# Design review of a minibinder against adenylate kinase

The starting design was a 64-residue minibinder that rested three helices against adenylate kinase from Vesicomyosocius okutanii. All structures and effects described here are predictions from a structural model, plausible but untested by experiment.

Target sequence: MNIILLGPPGAGKGTQATNICNKYSIPQISTGDMLRVAVKVGTPLGIEAKKIMDSGGLVSDNIIINLVKERIQHSDCKNGFLFDGFPRTITQAEALRKDSVKINFVIEIQVPDQEIIARMSGRRTHLKSGRTYHITYNQPKVEGIDDITGEKLVQRSDDSENTVRSRLDIYHNQTQPLVNYYQSWMDKDSNAPKYAAAIGIGTLDEVKDRIYNSLISYD

Starting binder sequence: SKIEILKRFFEKAFENGPDESQLEAFLEIRGFTEEQRQELFSAYYENNEKDFSEIMELLRRFLE

Structure prediction before any mutation:
């Protein structure tokens, strides 16, 4: 089961990725995790990537694709994998296709922008633990105070409404071409990845069930 | 310089659209704390202009 998971910031993508990965016994794979591991271990690709980063460059799509191909050969990928935040460009999607990296599903979690803004701007975090609350949807017992430690909660600087709106604009500019790419491929080729959208409004279990219903067609 | 290398990275990331996962890995490998990375991300996403002055001020502060 080889999955690409798309979704805007604040859509619950991390929770849903964990649910999918647990259900199918597959790892969640991100560009950042692959880079960190390759650099730390000092693989040939990691050494090359580090040189580029040390010079102030972006790691190329060729290096990223080669890291992906190396990563999916690990034994934890025997049942497949889930890509989170990759591909994020047409060039990367084309490179996966050219290198015959099989993808079964492209799942997009859809949430209206106003809902994302409300979720993220209302989020409050206990920095030391990572515990999160919401001023409306998941209130702490005492306003502004972590339930476990009694320490203050903060709004992370990247959860401000202005920052969230900018992140959403960038997400939509990057994702719409990818959605169009995979939909066009699916329309023309029965062996293409199956694109499906799942509405990300409701409880985590409701969203989980919508995603699982889309994946059932694999079987 | 170290600051000029970091500026170049942010300029390239801005031109190509942010790969948040690669941006975070880059900053983490260079030893920025999670709070420092959050401040840099906020400044990056709110950088509507090409001057990068807020990012540079943060970098000077964090690398002293």
């Amino acid at each position: 089961m080889n999955i690409i998971l798309l979704g805007p910031p604040g859509a619950g993508k991390g929770t849903q990725a964990t649910n999918i990965c647990n259900k199918y016994s597959i790892p969640q794979i991100s560009t950042g995790d692959m880079l960190r591991v390759a650099v730390k271990v000092g693989t040939p690709l990691g050494i090359e990537a580090k040189k580029i980063m040390d010079s102030g460059g972006l790691v190329s799509d060729n290096i990223i694709i080669n890291l992906v191909k190396e990563r999916i050969q690990h034994s934890d990928c025997k049942n497949g994998f889930l890509f989170d935040g990759f591909p994020r460009t047409i060039t990367q999607a084309e490179a996966l296709r050219k290198d015959s990296v099989k993808i079964n599903f492209v799942i997009e979690i859809q949430v209206p922008d106003q809902e994302i803004i409300a979720r993220m701007s209302g989020r409050r975090t206990h920095l030391k633990s990572g515990r999160t609350y919401h001023i409306t949807y998941n209130q702490p017992k005492v306003e502004g105070i972590d339930d476990i430690t009694g320490e203050k909660l903060v709004q992370r600087s990247d959860d401000s409404e202005n920052t969230v709106r900018s992140r959403l604009d960038i997400y939509h500019n990057q994702t719409q071409p990818l959605v169009n790419y995979y939909q066009s491929w699916m329309d023309k080729d029965s062996n293409a990845p199956k694109y499906a959208a799942a509405i990300g409004i409701g409880t985590l279990d409701e969203v989980k069930d919508r995603i699982y219903n889309s994946l059932i067609s694999y079987d | 310089s170290k600051i000029e290398i970091l500026k170049r990275f942010f300029e390239k990331a801005f031109e190509n659209g942010p790969d948040e996962s690669q941006l975070e890995a880059f900053l983490e490998i260079r030893g920025f704390t999670e709070e420092q990375r959050q401040e840099l991300f906020s400044a990056y996403y709110e950088n509507n202009e090409k001057d990068f002055s807020e990012i540079m001020e943060l970098l000077r502060r964090f690398l002293e």

The binder's first helix lay along target Ser55, Gly56 and Leu58, and the following loop reached target Arg88. Its second helix crossed target Gly32, Arg36 and Met53, while its third ran along the target from Arg156 to Ile170.

1. The first round put asparagine in place of Lys12, which rested on target Leu58, and aspartate in place of Glu24, which grazed target Arg36. Predicted binding was essentially unchanged, and neither replacement was kept. Asn12 added a hydrogen bond to the backbone of target Gly56, and Asp24 formed a salt bridge with Arg36. Binder Glu28 stopped packing against that arginine, perhaps offsetting the gains.

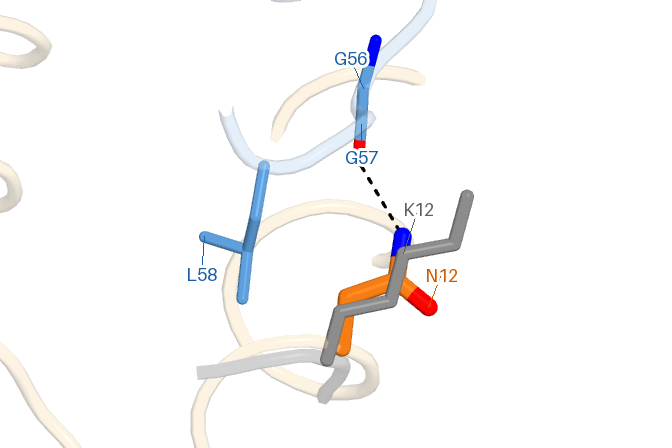
Asparagine (orange) in place of binder Lys12 (gray), with target Gly56, Gly57 and Leu58 (blue). These views use one predicted model apiece and draw its polar contacts as dashes; the discussion ignores those that don't recur across predictions.

2. Aspartate went in place of Pro18, serine in place of Gln22, proline in place of Glu24 and leucine in place of Tyr45. On the target, Pro18 had touched Ile170 and Gln174, Gln22 had met Leu35 and Val59, Glu24 had grazed Arg36, and Tyr45 had covered Thr163, Ser166, Arg167 and Ile170. The set was predicted to impair binding severely and was dropped. The variant could not be placed reliably. Proline may have disrupted the second helix, though any of the four could have contributed.

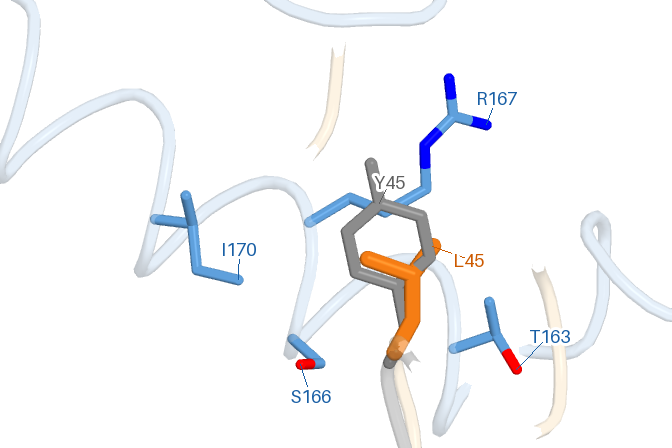
Leucine in place of Tyr45, laid onto the earlier pose beside target Thr163, Ser166, Arg167 and Ile170.

3. The first helix received lysine in place of Arg8, which bonded to the backbone of target Ser55 and touched Gly56, and arginine in place of Ala13, which brushed target Leu58. This was predicted to impair binding, so the starting design stood. Lys8 lost the hydrogen bond, possibly for lack of arginine's reach, and Arg13 found no steady partner.

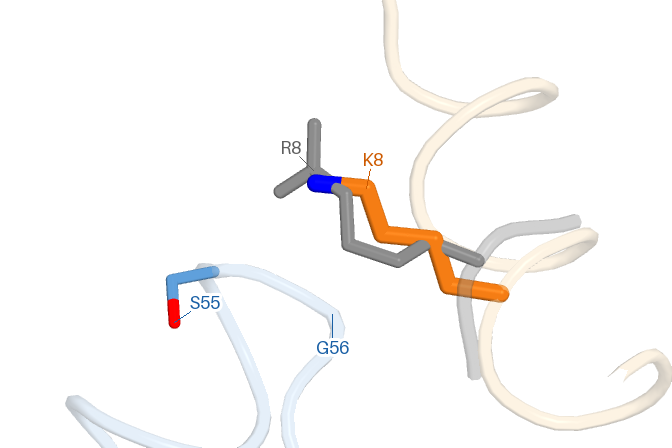
Lysine in place of Arg8, with target Ser55 and Gly56.

4. This round combined tyrosine in place of Phe9, asparagine in place of Lys12, glutamate in place of Gln22 and arginine in place of Gln38. Phe9 had contacted target Gly56 and Leu58, Lys12 target Leu58, Gln22 target Leu35 and Val59, and Gln38 target Arg156 and Ser157. Together they were predicted to improve binding, giving the best design so far. Glu22 took over a salt bridge to target Arg88 from binder Asp19, Asn12 bonded to the Gly56 backbone, and binder Phe41 settled against target Arg167. Tyr9 and Arg38 preserved the earlier contacts, although Arg38 brought a like charge near Arg156, which lost its salt bridge to binder Glu34. The new charge pair at Glu22 may have helped, but no replacement was isolated.

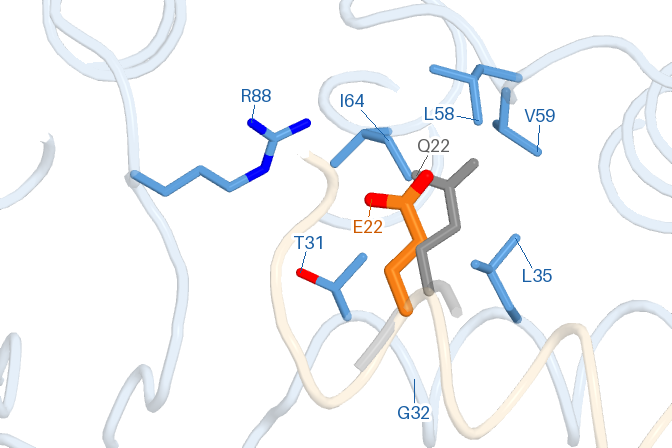
Glutamate in place of Gln22, with target Thr31, Leu35, Val59 and Arg88.

5. Two loops were altered, with alanine in place of Pro18, by now only grazing target Arg88, and proline in place of Asn47, which had no steady contact. The pair was predicted to impair binding and was set aside. Both new residues touched the target only lightly, while binder Glu46 lost contacts with target Ser160, Asn162 and Thr163. The rigid proline beside it may have shifted the end of the third helix.

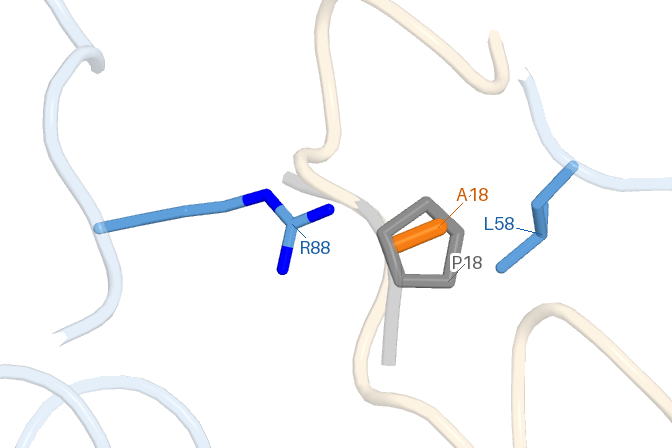
Alanine in place of Pro18, with target Leu58 and Arg88.

6. Aspartate was tried in place of Ser21, which bonded to the backbone of target Gly32, and alanine in place of Ser42, which bonded to target Ser157 and Thr163. Predicted binding stayed about level, and the best design so far remained. Asp21 added a hydrogen bond to target Ser30 and a salt bridge to target Arg36, but sat near the target's negative Asp33. Ala42 lost both of serine's hydrogen bonds, so gains and losses may have cancelled.

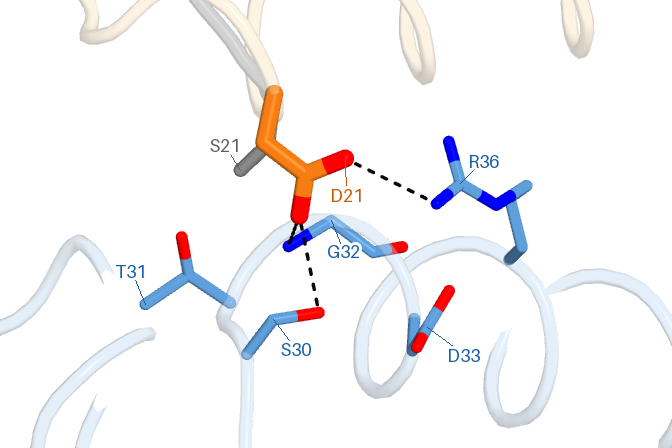
Aspartate in place of Ser21, with target Ser30, Gly32, Asp33 and Arg36.

7. Next came glutamine in place of Ile5, tryptophan in place of Tyr9, asparagine in place of Ser21 and aspartate in place of Ala25. Ile5 had skimmed target Met53 through Gly56, Tyr9 had lain on target Gly56 and Leu58, Ser21 had bonded to target Gly32, and Ala25 had sat against target Gly32 and Arg36. The combination was predicted to impair binding greatly and was discarded. No dependable pose emerged, so contacts could not explain the result, though aspartate may have been too large and polar for alanine's site.

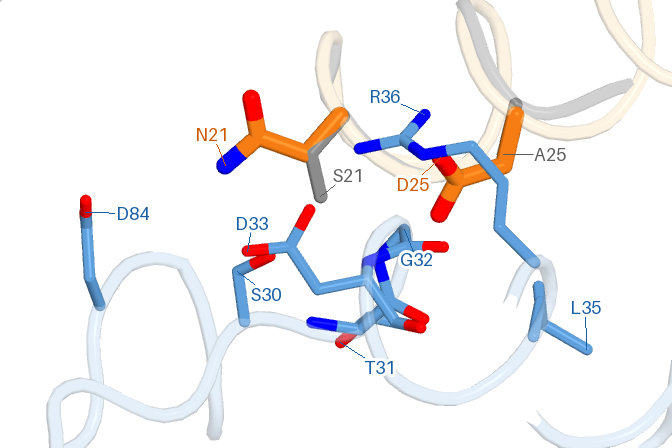
Aspartate in place of Ala25 and asparagine in place of Ser21, laid onto the earlier pose near target Ser30, Gly32, Asp33 and Arg36.

8. Aspartate in place of Ser21, the partner of target Gly32, returned alongside glutamine in place of Arg30, which had a salt bridge to target Asp54. This pairing was predicted to improve binding, and both were carried forward. Asp21 again engaged target Ser30, Gly32 and Arg36, Gln30 held Asp54 through a hydrogen bond, and binder Phe41 gained contact with target Asp158. Aspartate's extra bonds may have paid off with binder Ser42 intact, but Gln30 could equally have contributed.

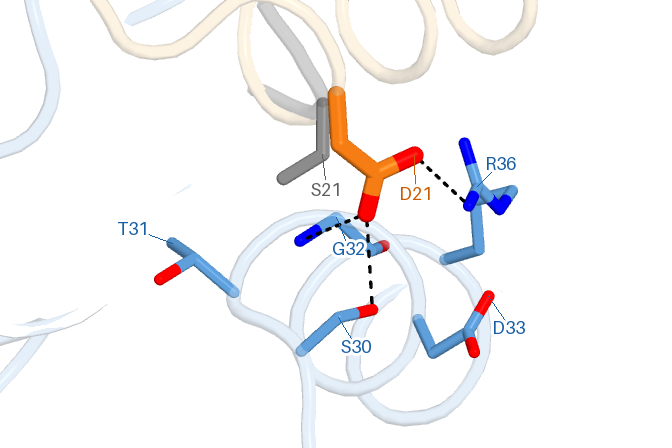
Aspartate in place of Ser21, beside target Ser30, Gly32, Asp33 and Arg36.

9. The second helix took aspartate in place of Glu20, which packed and paired with target Arg167, and histidine in place of Gln30, which bonded to target Asp54. These replacements were predicted to impair binding and were not kept. His30 retained the bond and added contact with target Met53. Asp20 kept the salt bridge but lost the packing, suggesting that glutamate's extra length was useful.

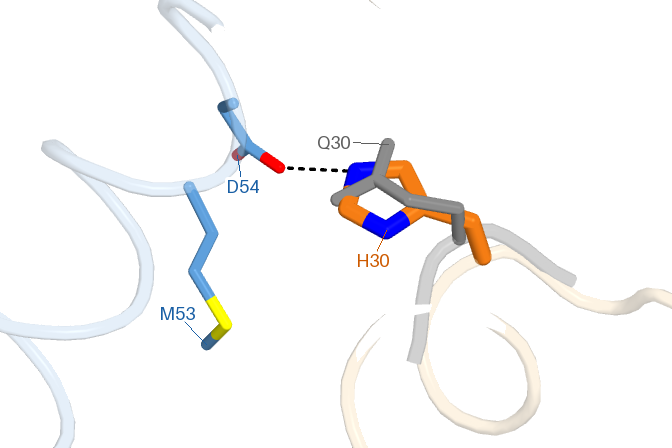
Histidine in place of Gln30, with target Met53 and Asp54.

10. Lysine went in place of Phe26, which rested on target Met53, and isoleucine in place of Phe41, which lay against target Asp158 and Arg167. Binding was predicted to be badly impaired, and both phenylalanines stayed. Lys26 still touched Met53 and bonded to its backbone, but Ile41 lost steady contact, and binder Glu20 no longer packed on Arg167. Flat rings probably suited these surfaces better, although the two effects could not be separated.

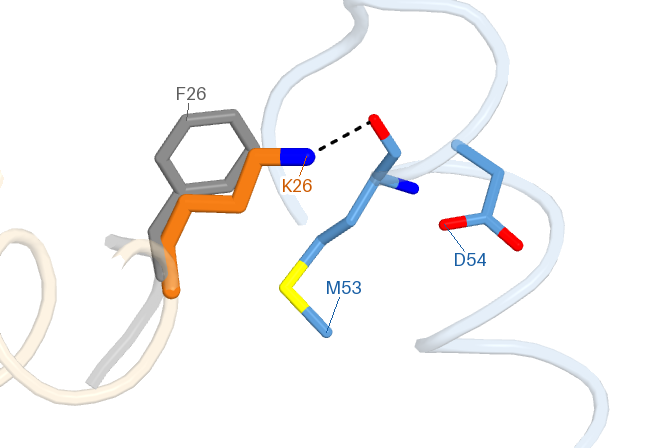
Lysine in place of Phe26, with target Met53 and Asp54.

11. This round placed aspartate in place of Glu22, the partner of target Arg88, and tyrosine in place of Ala25, which sat on target Gly32 and Arg36. It was predicted to impair binding sharply and was abandoned. The binder had no reliable placement. Tyrosine may have crowded a close approach between helices, and the shorter acid may have fallen short of Arg88.

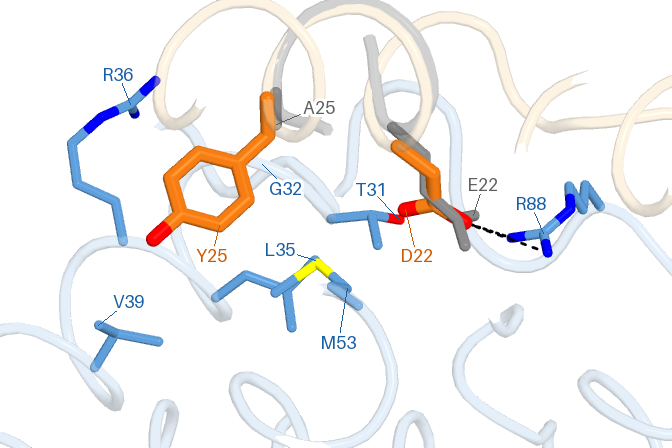
Tyrosine in place of Ala25 and aspartate in place of Glu22, with target Gly32, Arg36 and Arg88.

12. Serine in place of Ile5, tyrosine in place of Arg8, aspartate in place of Glu22 and tyrosine in place of Ile29 came together. Ile5 and Arg8 had contacted target Ser55, Glu22 had paired with target Arg88, and Ile29 had nestled among target Leu35, Val39, Lys50 and Met53. They were predicted to impair binding heavily, and none was retained. Ser5 and Tyr8 made only glancing contact, and Asp22 traded the salt bridge for bonds to target Thr31 and Gly32. Tyr29 left Leu35 and bonded to target Lys50 and Asp54. The new hydrogen bonds apparently did not repay the losses.

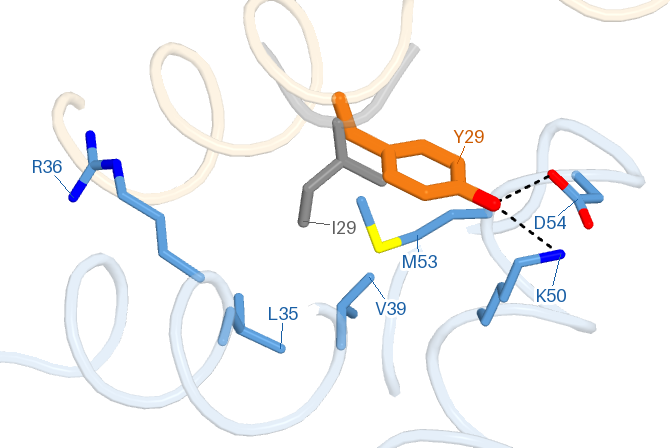
Tyrosine in place of Ile29, with target Leu35, Val39, Lys50, Met53 and Asp54.

13. The third helix received serine in place of Arg38, which touched target Arg156 and Ser157, and alanine in place of Ser42, which bonded to target Ser157 and Thr163. Little change in binding was predicted, and the best design so far stood. Ser38 bonded to target Asp158, and binder Glu34 regained its salt bridge to Arg156. Relief of charge repulsion may have balanced the hydrogen bonds lost at Ala42.

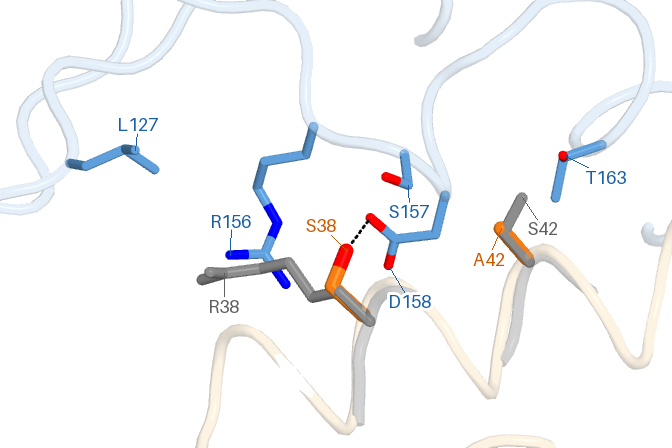
Serine in place of Arg38 and alanine in place of Ser42, with target Arg156, Ser157, Asp158 and Thr163.

14. Glycine was put in place of Ala25, against target Gly32 and Arg36, and isoleucine in place of Glu46, which bonded to target Ser160 and Thr163. This was predicted to impair binding severely, so both were dropped. Gly25 only brushed Arg36, and Ile46 scarcely reached Thr163. Glycine probably removed packing and loosened the helix, while isoleucine's side chain could not replace glutamate's hydrogen bonds.

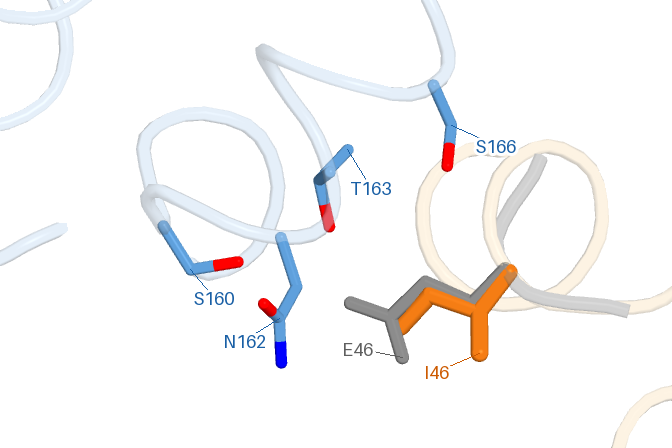
Isoleucine in place of Glu46, with target Ser160, Asn162, Thr163 and Ser166.

15. Alanine went in place of Phe14, which had no steady target contact, and serine in place of Asp19, which leaned on target Arg88. The two were predicted to improve binding and were kept. Ala14 likewise made no steady contact, and Ser19 only skimmed target Thr31, Gly85 and Arg88, so the contacts did not explain the gain.

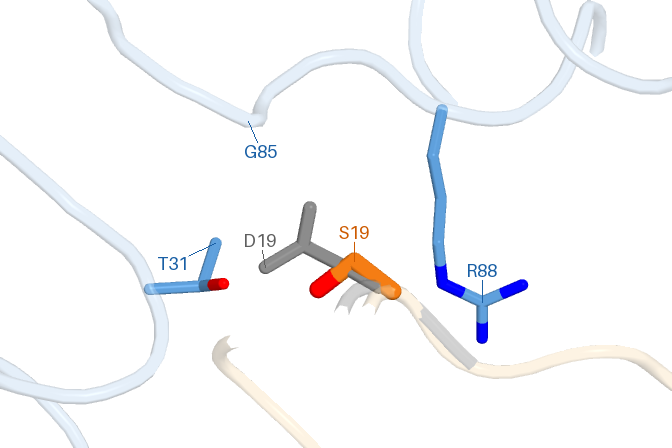
Serine in place of Asp19, with target Thr31, Gly85 and Arg88.

The best design overall came from round 15 and was predicted to bind far better than the start. It carried Tyr9, Asn12, Glu22 and Arg38 from round 4, Asp21 and Gln30 from round 8, and Ala14 and Ser19 from round 15.

Final binder sequence: SKIEILKRYFENAAENGPSEDELEAFLEIQGFTEEQRRELFSAYYENNEKDFSEIMELLRRFLE

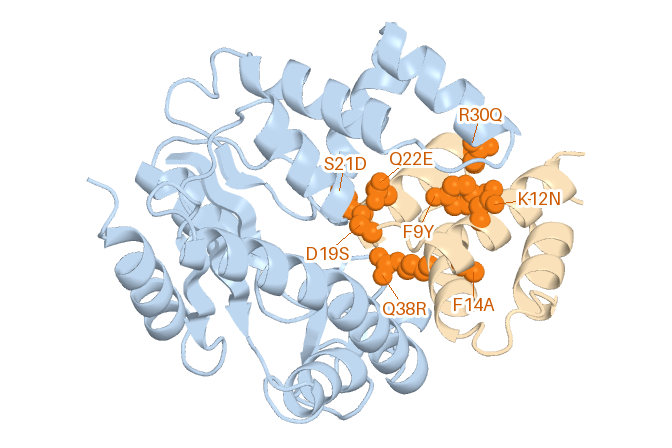
The final complex, with the target pale blue, the binder pale orange and side chains that differ from the start as orange spheres.

The predictions favored binder acids facing the target's arginines: Glu20 at Arg167, Asp21 and Glu28 at Arg36, and Glu22 at Arg88. They also favored a small Ala25 against target Gly32, hydrophobic Phe26 and Ile29 around target Met53, and aromatic Phe41 and Tyr45 near target Arg167. Binder Arg8, Tyr9 and Asn12 held the target backbone at Ser55 and Gly56, while binder Glu46 bonded to target Ser160 and Thr163. Binder positions 38 and 42 appeared more tolerant. The predictions disfavored variants that shortened the acids at binder positions 20 or 22, changed Ala25, removed interface rings, replaced Arg8 or Glu46, or introduced proline at 24 or 47. Because replacements always came in groups, each of these preferences remained an inference.